A lysine in a loop of the target is the most distinctive residue of this site, with residues from both chains of the antibody gathered around it. The target is a protein from Candidatus Bipolaricaulota that contains a transcriptional coactivator p15 (PC4) C-terminal domain, and the binder is an antibody Fv. All structures and binding effects described here are predicted by computation, and none has been measured in a laboratory.

Target sequence: MDNERVIVEFERGAGQKVVVRQTEFRGKAYLDLRQFFQGDDGQWLPTKKGVSLPWELRAALIEALQKEEP

Starting design: VH: QVQLQQSGPRLVRPSQTLSLTCAISGDSVTAPLKTWSWIRQSPSRGLEWLGRTLYEGQWENDYAVSVKSRITVNPDTSRNQFTLQLNSVTPEDTALYYCARGTLVGPFAHEYFDYWGQGTLVTVSS VL: QSALTQPASVSGSPGQSITISCTGTSSILGDYGAVSWYQQHPDKAPKVLLYEDDKRPSGVSSRFSGSKSGNTASLTISGLQAEDQADYHCSSDAPGNTQVFGGGTKLTVL

Co-folded model of the target and the binder:
């Protein structure tokens, strides 16, 4: 997928991780959170388990998360 | 070249379990970014997707709401095939049943069905 | 009935262009959604024509093209030929990681 930029990854163990990325679909950008798994050849592949927000909503998400106590 | 070959009974009595098998050649049931679906067709409902199995680091199943209480789709890696089991059938389950390979594409893993079995006409009747 | 709505039938003459529509809700064909299209001749399994709205698999004629605007996808067949007479189905991902098909469109070539 040439139209993506990985922001951060979280290990889930057993050849699985959650990838937070900016990706593009039909000319629009999205903030995508998705589970990836490692295939037989060692490359990481997306799963159907994920959600996307329009990229312009990321600022509102960041603001909401920053108001929550650690 | 990928081929899907179906087998199973053509006549099933009401309340029994419909069981169909789809044998895969030219690909593996564990292939990444592939799905293994059952789809049926009737004059009254057209094409109706029933469910799938797929390997995403572990086996996953997804089923249509209309049948999810009665359906199981299972892979068989040793025989490179997958099966449909539909419990408690009624005459409304009479249809032409297809197995299909799906391919997942794009950033959101959209599915399209690029290979289909030959179809099995199943009649549910007493 | 079906969550994807197609016209029941369309017709055209050889050499003409025709378009078949496929309309869904925003949860199916909105910003996130994508459509695939299938051709089915009598007594045959469906064959994929397009995926992700407008992409053709290898071996599919460039006479088949697609588009999507809002919640409506369209299949266009240009240079209509007698062998294009068939049923045409659209399909999309649907909520809950499921799949849905349109009701189908019978194309008659006159």
């Amino acid at each position: 997928m040439d139209n993506e930029r990985v922001i951060v990854e979280f290990e889930r163990g057993a050849g699985q991780k959650v990838v937070v990325r900016q990706t593009e679909f039909r000319g629009k950008a999205y903030l995508d959170l998705r589970q990836f798994f490692q295939g037989d050849d060692g490359q990481w592949l997306p799963t159907k388990k994920g959600v996307s927000l329009p990229w312009e909503l990321r600022a509102a998400l960041i603001e909401a998360l920053q108001k929550e106590e650690p | 070249q990928v081929q899907l070959q179906q087998s199973g009974p053509r006549l099933v009595r009401p309340s029994q379990t419909l069981s169909l098998t789809c044998a895969i050649s030219g690909d593996s049931v564990t292939a990444p970014l592939k799905t293994w679906s059952w789809i049926r067709q009737s004059p009254s409902r057209g094409l109706e997707w029933l469910g799938r199995t797929l390997y995403e680091g572990q086996w996953e199943n997804d089923y249509a709401v209309s049948v999810k209480s009665r359906i199981t789709v299972n892979p068989d890696t040793s025989r490179n095939q997958f099966t449909l089991q539909l419990n408690s059938v009624t005459p409304e389950d009479t249809a032409l049943y297809y197995c299909a390979r799906g391919t997942l594409v794009g950033p959101f893993a959209h599915e399209y069905f690029d290979y289909w079995g030959q179809g099995t006409l199943v009649t549910v009747s007493s | 009935q079906s969550a994807l709505t197609q016209p029941a039938s369309v017709s055209g003459s050889p050499g003409q262009s025709i378009t078949i529509s496929c309309t869904g809700t925003s949860s199916i064909l909105g910003d996130y959604g994508a459509v695939s299209w299938y051709q089915q001749h009598p007594d045959k399994a469906p064959k994929v024509l397009l995926y992700e709205d407008d992409k053709r698999p290898s071996g599919v004629s460039s006479r088949f093209s697609g588009s999507k605007s809002g919640n409506t996808a369209s299949l266009t067949i240009s240079g209509l030929q007698a062998e294009d007479q068939a049923d045409y189905h659209c399909s999309s991902d649907a909520p809950g990681n499921t799949q849905v098909f349109g009701g189908g469109t019978k194309l008659t070539v006159l």

Residues are numbered sequentially along each chain, and those of the antibody are labelled heavy or light. The lysine is target Lys48, which at the outset meets heavy Leu104 and Ala109 and pairs with light Asp93. Heavy Phe108 rests on a strand surface that includes target Phe25 and Tyr30, while the light chain engages the basic target residues Arg26 and Lys28. Each variant is made from the current lead, initially the starting design, and compared with it.

Heavy Pro107→Ala, in CDR-H3, ranks about the same as the starting design. Alanine gives up the proline's contact with target Phe25, but still touches Thr23 and keeps the backbone hydrogen bonds to Arg21 and Arg34. The ring itself therefore seems to add little. Like every substitution that brings no gain, this one is not carried forward.

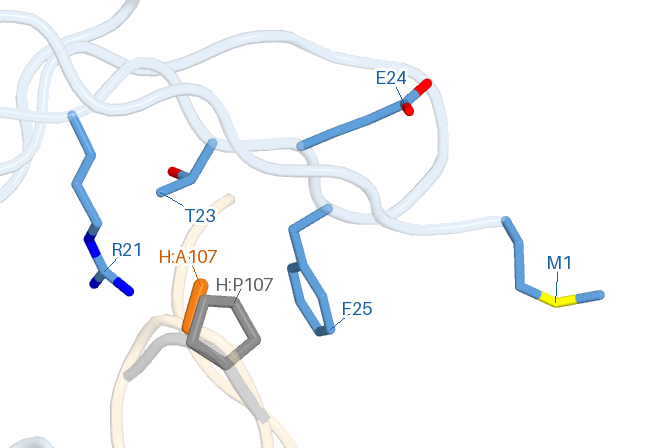
Heavy Pro107→Ala near target Arg21, Thr23 and Phe25, with the old side chain gray, the new one orange and target residues blue. Here and below, any dashes link polar atoms that lie close in one sampled model; the text counts only contacts that most of the models share.

Light Asp93→Ser, in CDR-L3, leaves the ranking essentially unchanged. The aspartate forms a salt bridge with target Lys48, whereas serine makes no lasting contact with the target. Charged groups must shed some water to pair, and that cost may cancel most of what this bridge offers.

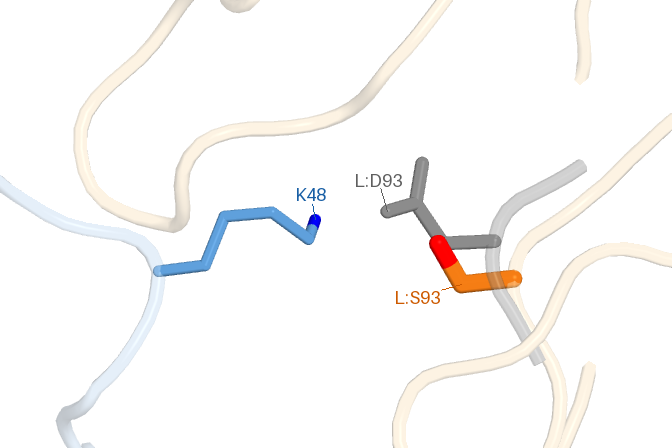
Light Asp93→Ser beside target Lys48.

With light Asp53→Ile, in CDR-L2, the design ranks better and becomes the current lead. A salt bridge to target Arg26 gives way to packing against the same residue. The backbone hydrogen bonds from light Asp31 and Gly33 to that arginine disappear too, as does the contact of light Tyr32 with target Ser52. Arginine has an aliphatic stem and a flat face as well as a charge, and covering such surface plausibly outweighs these losses.

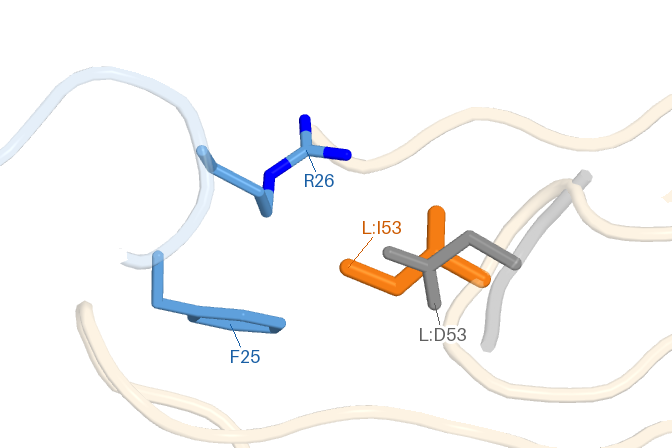
Light Asp53→Ile with target Phe25 and Arg26.

Light Glu52→Trp, one position earlier, is expected to give a weaker binder and is set aside. Glutamate only grazes target Phe25, while tryptophan lies against it, so the contacts alone do not explain the decline. The bulky indole may be hard to accommodate, or a negative charge may be useful near this basic site.

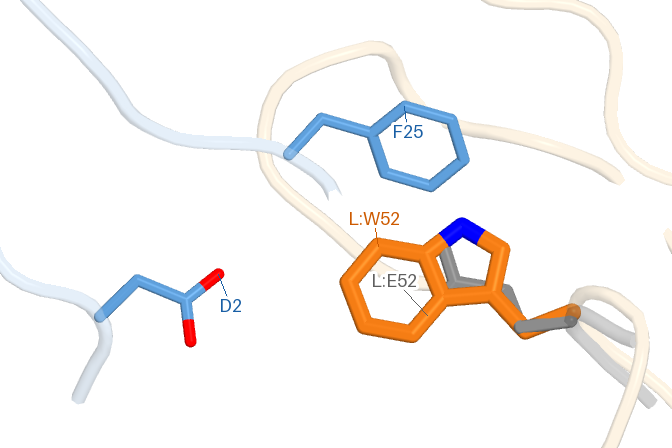
Light Glu52→Trp with target Asp2 and Phe25.

The light Asp31→Val variant, in CDR-L1, ranks level with the current lead. The salt bridge to target Lys28 is lost, and valine merely brushes Phe25 and Tyr30. Meanwhile light Tyr32 regains its contact with target Ser52, which may compensate. The aspartate stays.

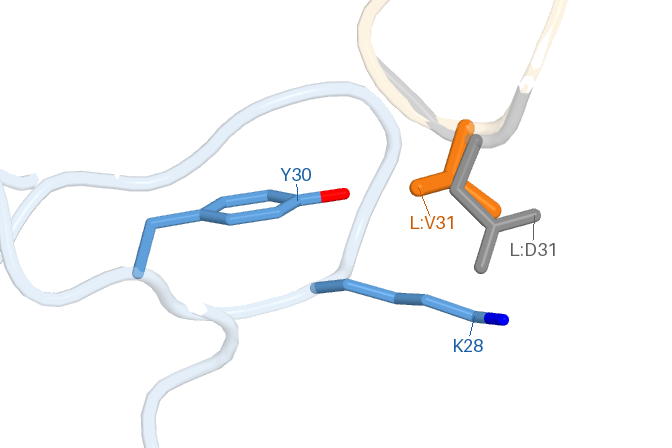
Light Asp31→Val near target Lys28 and Tyr30.

Heavy Gln58→Arg, in CDR-H2, makes no appreciable difference to the ranking. Glutamine has only glancing contact with target Gln16 and Lys49, and arginine with Gln16 alone. The position appears too peripheral for the added charge to matter.

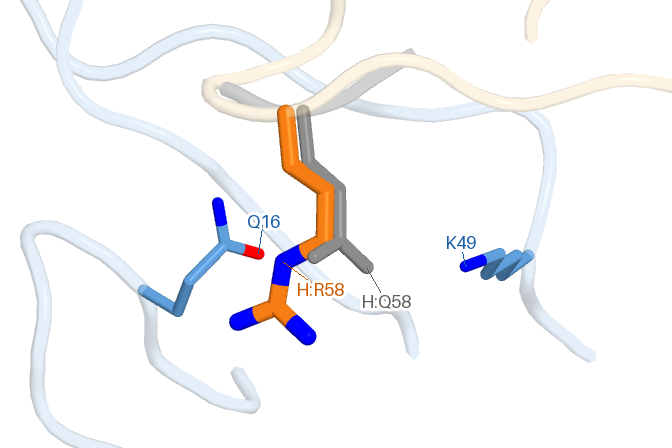
Heavy Gln58→Arg with target Gln16 and Lys49.

Light Gly33→Ser, in CDR-L1, ranks neither better nor worse. Either residue scarcely reaches target Phe25. Elsewhere, heavy Phe108 gains contact with target Thr23 and Asp32, while light Asp93 loses its salt bridge to target Lys48. These shifts may offset one another or may simply be minor.

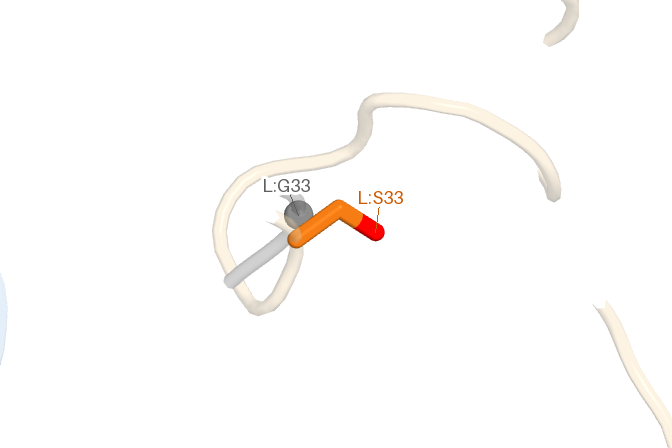
Light Gly33→Ser, with no target residue close enough to be drawn.

For heavy Leu104→Ile, in CDR-H3, expected binding is about the same. Both isomers lie against target Lys48, suggesting that either arrangement of the hydrocarbon serves. A salt bridge also appears between heavy Glu111 and that lysine, without evident benefit, and the leucine is retained.

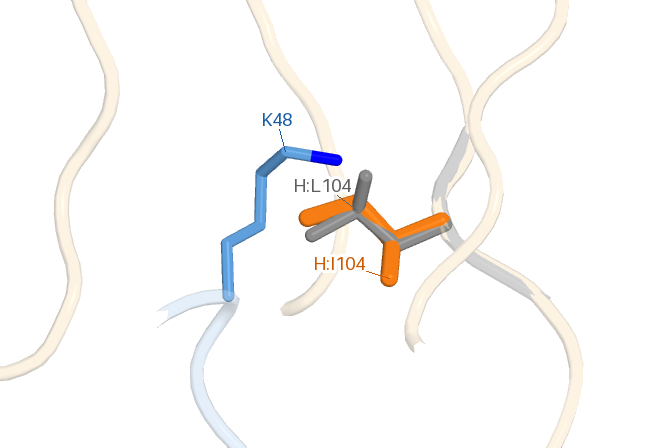
Heavy Leu104→Ile beside target Lys48.

Heavy Gln58→Met ranks on a par with the current lead. Methionine skims target Gln16 and loses the faint contact with Lys49. Neutral polar, charged and nonpolar side chains thus fare alike here, as is typical of the rim of an interface.

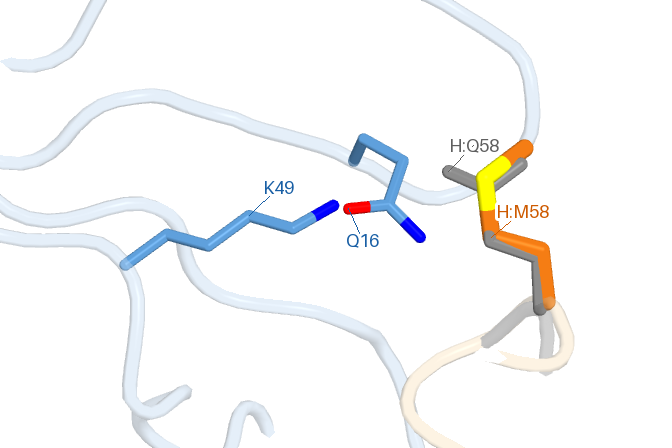
Heavy Gln58→Met with target Gln16 and Lys49.

Light Tyr32→Lys, in CDR-L1, is expected to yield a stronger binder, and it joins light Ile53 in the current lead. Lysine preserves the tyrosine's contact with target Tyr30 and adds a hydrogen bond to the backbone of target Ser52. Heavy Phe108 also picks up contact with target Thr23. The likely advantage is that one side chain does two jobs, its methylene groups lying along the aromatic ring while its amino group reaches a backbone carbonyl.

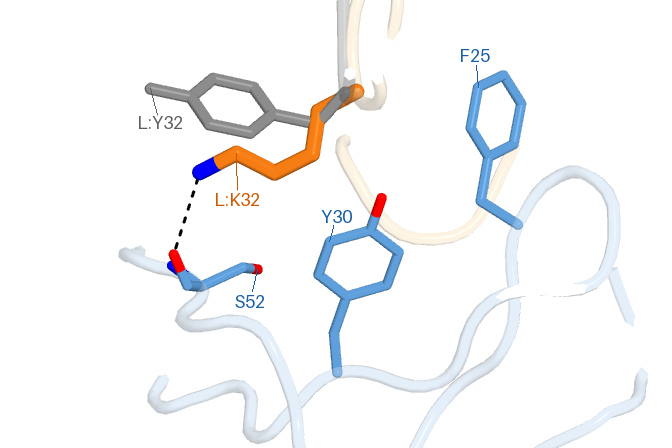
Light Tyr32→Lys with target Phe25, Tyr30 and Ser52.

At the same position, light Lys32→Trp ranks worse, so the lysine remains. Tryptophan still meets target Tyr30 but makes no hydrogen bond to Ser52. Light Lys68, in the framework, also loses a backbone hydrogen bond to target Arg26, although light Asp54 gains a salt bridge to it. Contact with the target's tyrosine alone appears insufficient to match lysine.

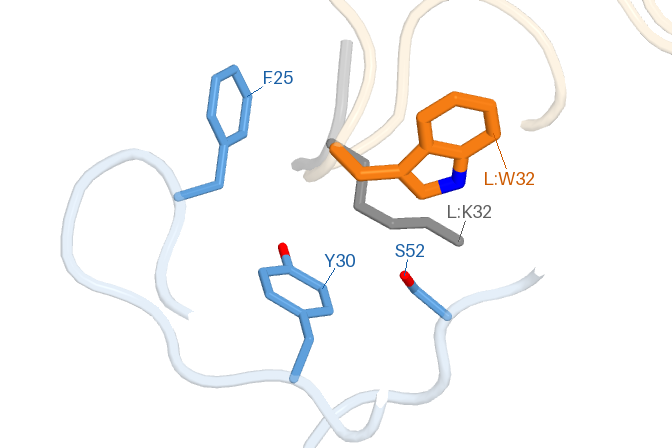
Light Lys32→Trp near target Phe25, Tyr30 and Ser52.

The light Asp31→Ile variant is expected to be a weaker binder and is not kept. In the current lead the aspartate both rests against target Lys28 and pairs with its charge, whereas isoleucine makes only marginal contact with Phe25 and Tyr30. The hydrogen bonds of light Lys32 to target Ser52 and of light Lys68 to target Arg26 are lost, while light Asp54 gains a salt bridge to that arginine. Valine is tolerated here when the neighbour is tyrosine, so the aspartate may matter more once there is an adjacent lysine to hold in position.

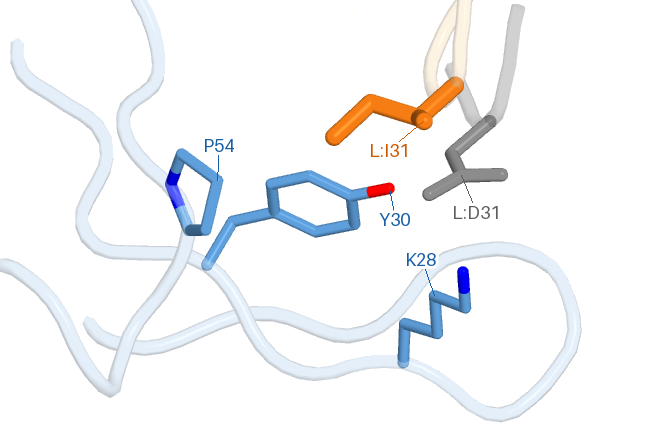
Light Asp31→Ile with target Lys28, Tyr30 and Pro54.

Heavy Ala109→Leu, in CDR-H3, ranks far better and is carried forward. Alanine touches only target Lys48, to which it also makes a backbone hydrogen bond. Leucine lacks that bond but extends along target Pro46, Thr47 and Lys48, and light Asn97 now settles against the lysine as well. There are apparent costs: heavy Pro107 loses its hydrogen bond to target Arg21 and its contact with Phe25, heavy Phe108 leaves target Thr23, and light Lys68 comes near the like charge of target Arg26. Broader nonpolar coverage of the lysine's loop seems to repay them amply.

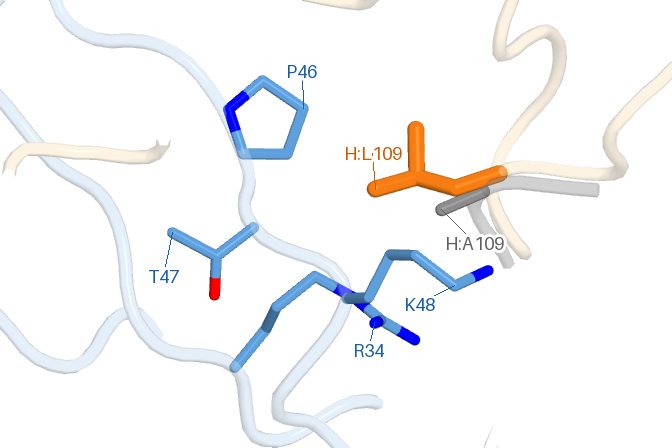
Heavy Ala109→Leu with target Arg34, Pro46, Thr47 and Lys48.

Light Lys32→Phe ranks worse than this new lead and is dropped. The ring keeps contact with target Tyr30 but cannot donate a hydrogen bond to Ser52. Light Asn97 also parts from target Lys48, while the like-charge approach of light Lys68 to target Arg26 is relieved. Tyrosine, tryptophan and phenylalanine all trail lysine here, which points to its hydrogen bond as the probable distinction.

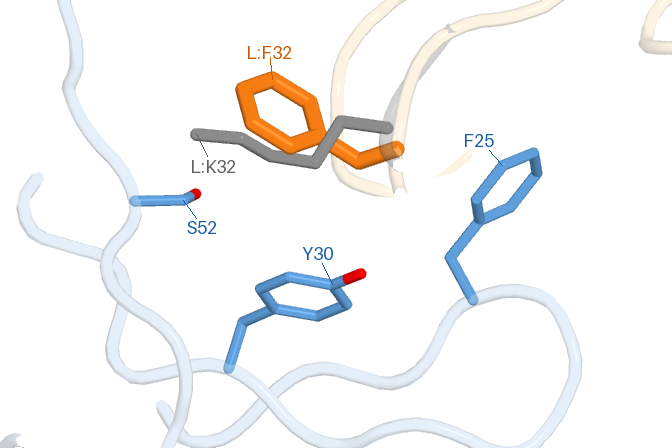
Light Lys32→Phe beside target Phe25, Tyr30 and Ser52.

With heavy His110→Asp, in CDR-H3, the ranking holds steady and the current lead stands. Histidine lies against target Phe25, whereas aspartate has no persistent target contact. Heavy Pro107 and light Ile53 both gain contact with that phenylalanine, perhaps making up the loss, while light Asn97 loses touch with target Lys48.

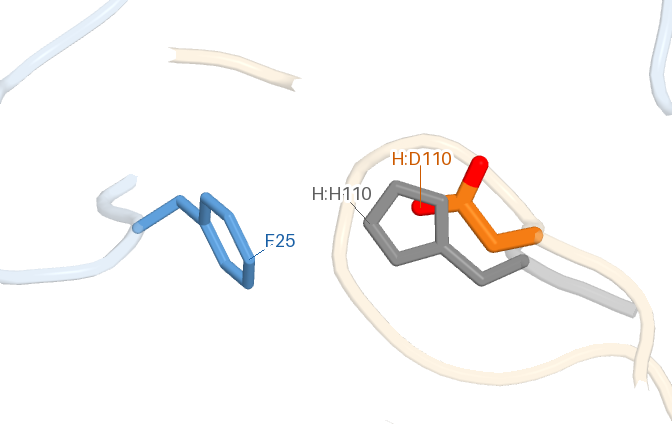
Heavy His110→Asp near target Phe25.

Light Asp31→Tyr is expected to produce a weaker binder and is not adopted. Tyrosine gives up the pairing with target Lys28 for contacts with Tyr30 and Pro54 and a backbone hydrogen bond to Tyr30. As with isoleucine, light Lys32 and Lys68 lose their hydrogen bonds and light Asp54 pairs with target Arg26. Heavy Arg52 also stops resting against target Lys48. The new contacts apparently fail to repay the disturbance around them.

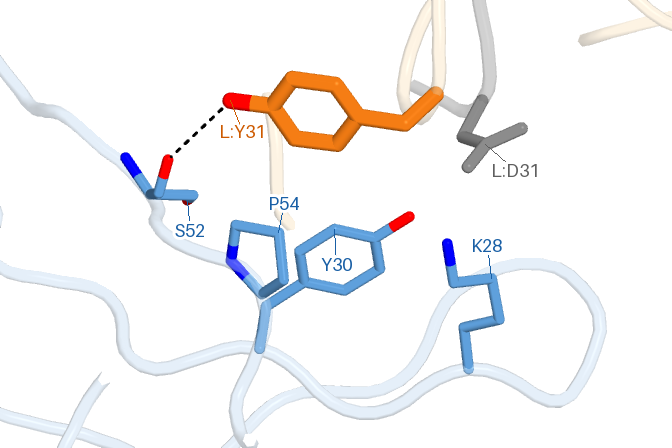
Light Asp31→Tyr with target Lys28, Tyr30, Ser52 and Pro54.

The best design overall combines heavy Ala109→Leu with light Tyr32→Lys/Asp53→Ile. It ranks far better than the starting design, and its interface is predicted with confidence.

Final design: VH: QVQLQQSGPRLVRPSQTLSLTCAISGDSVTAPLKTWSWIRQSPSRGLEWLGRTLYEGQWENDYAVSVKSRITVNPDTSRNQFTLQLNSVTPEDTALYYCARGTLVGPFLHEYFDYWGQGTLVTVSS VL: QSALTQPASVSGSPGQSITISCTGTSSILGDKGAVSWYQQHPDKAPKVLLYEIDKRPSGVSSRFSGSKSGNTASLTISGLQAEDQADYHCSSDAPGNTQVFGGGTKLTVL

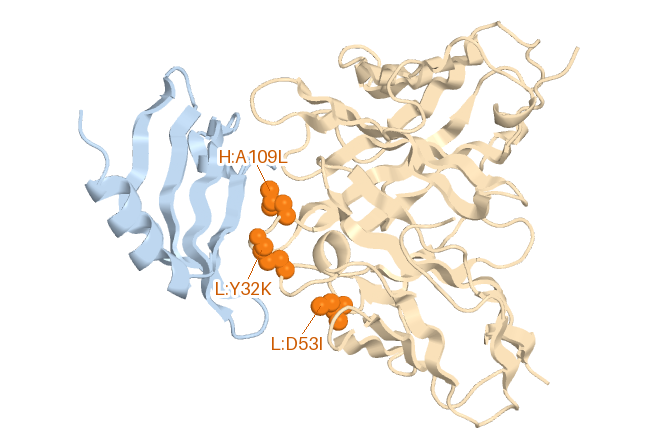
The whole final complex, with the target pale blue, the binder pale orange and the side chains that differ from the start as orange spheres.

Against this target, the predictions favor aliphatic side chains laid along the basic loops: above all leucine at heavy 109, spanning target Pro46 to Lys48, and also isoleucine at light 53, against target Arg26. Leucine or isoleucine serves at heavy 104. At light 32 they favor lysine, which can both touch target Tyr30 and bond to the Ser52 backbone, with light Asp31 beside it pairing with target Lys28. Heavy Phe108 on the aromatic strand surface, heavy Glu56 at the backbone of target Lys48 and heavy Glu60 at target Lys49 also support the modelled interface, though no variant tests them.

Heavy 58, 107 and 110 and light 33 and 93 tolerate the substitutions tried, and salt bridges to target Lys48 bring no evident advantage. The predictions disfavor aromatic residues at light 32, tryptophan at light 52, and large hydrophobic replacements for light Asp31 once lysine is its neighbour.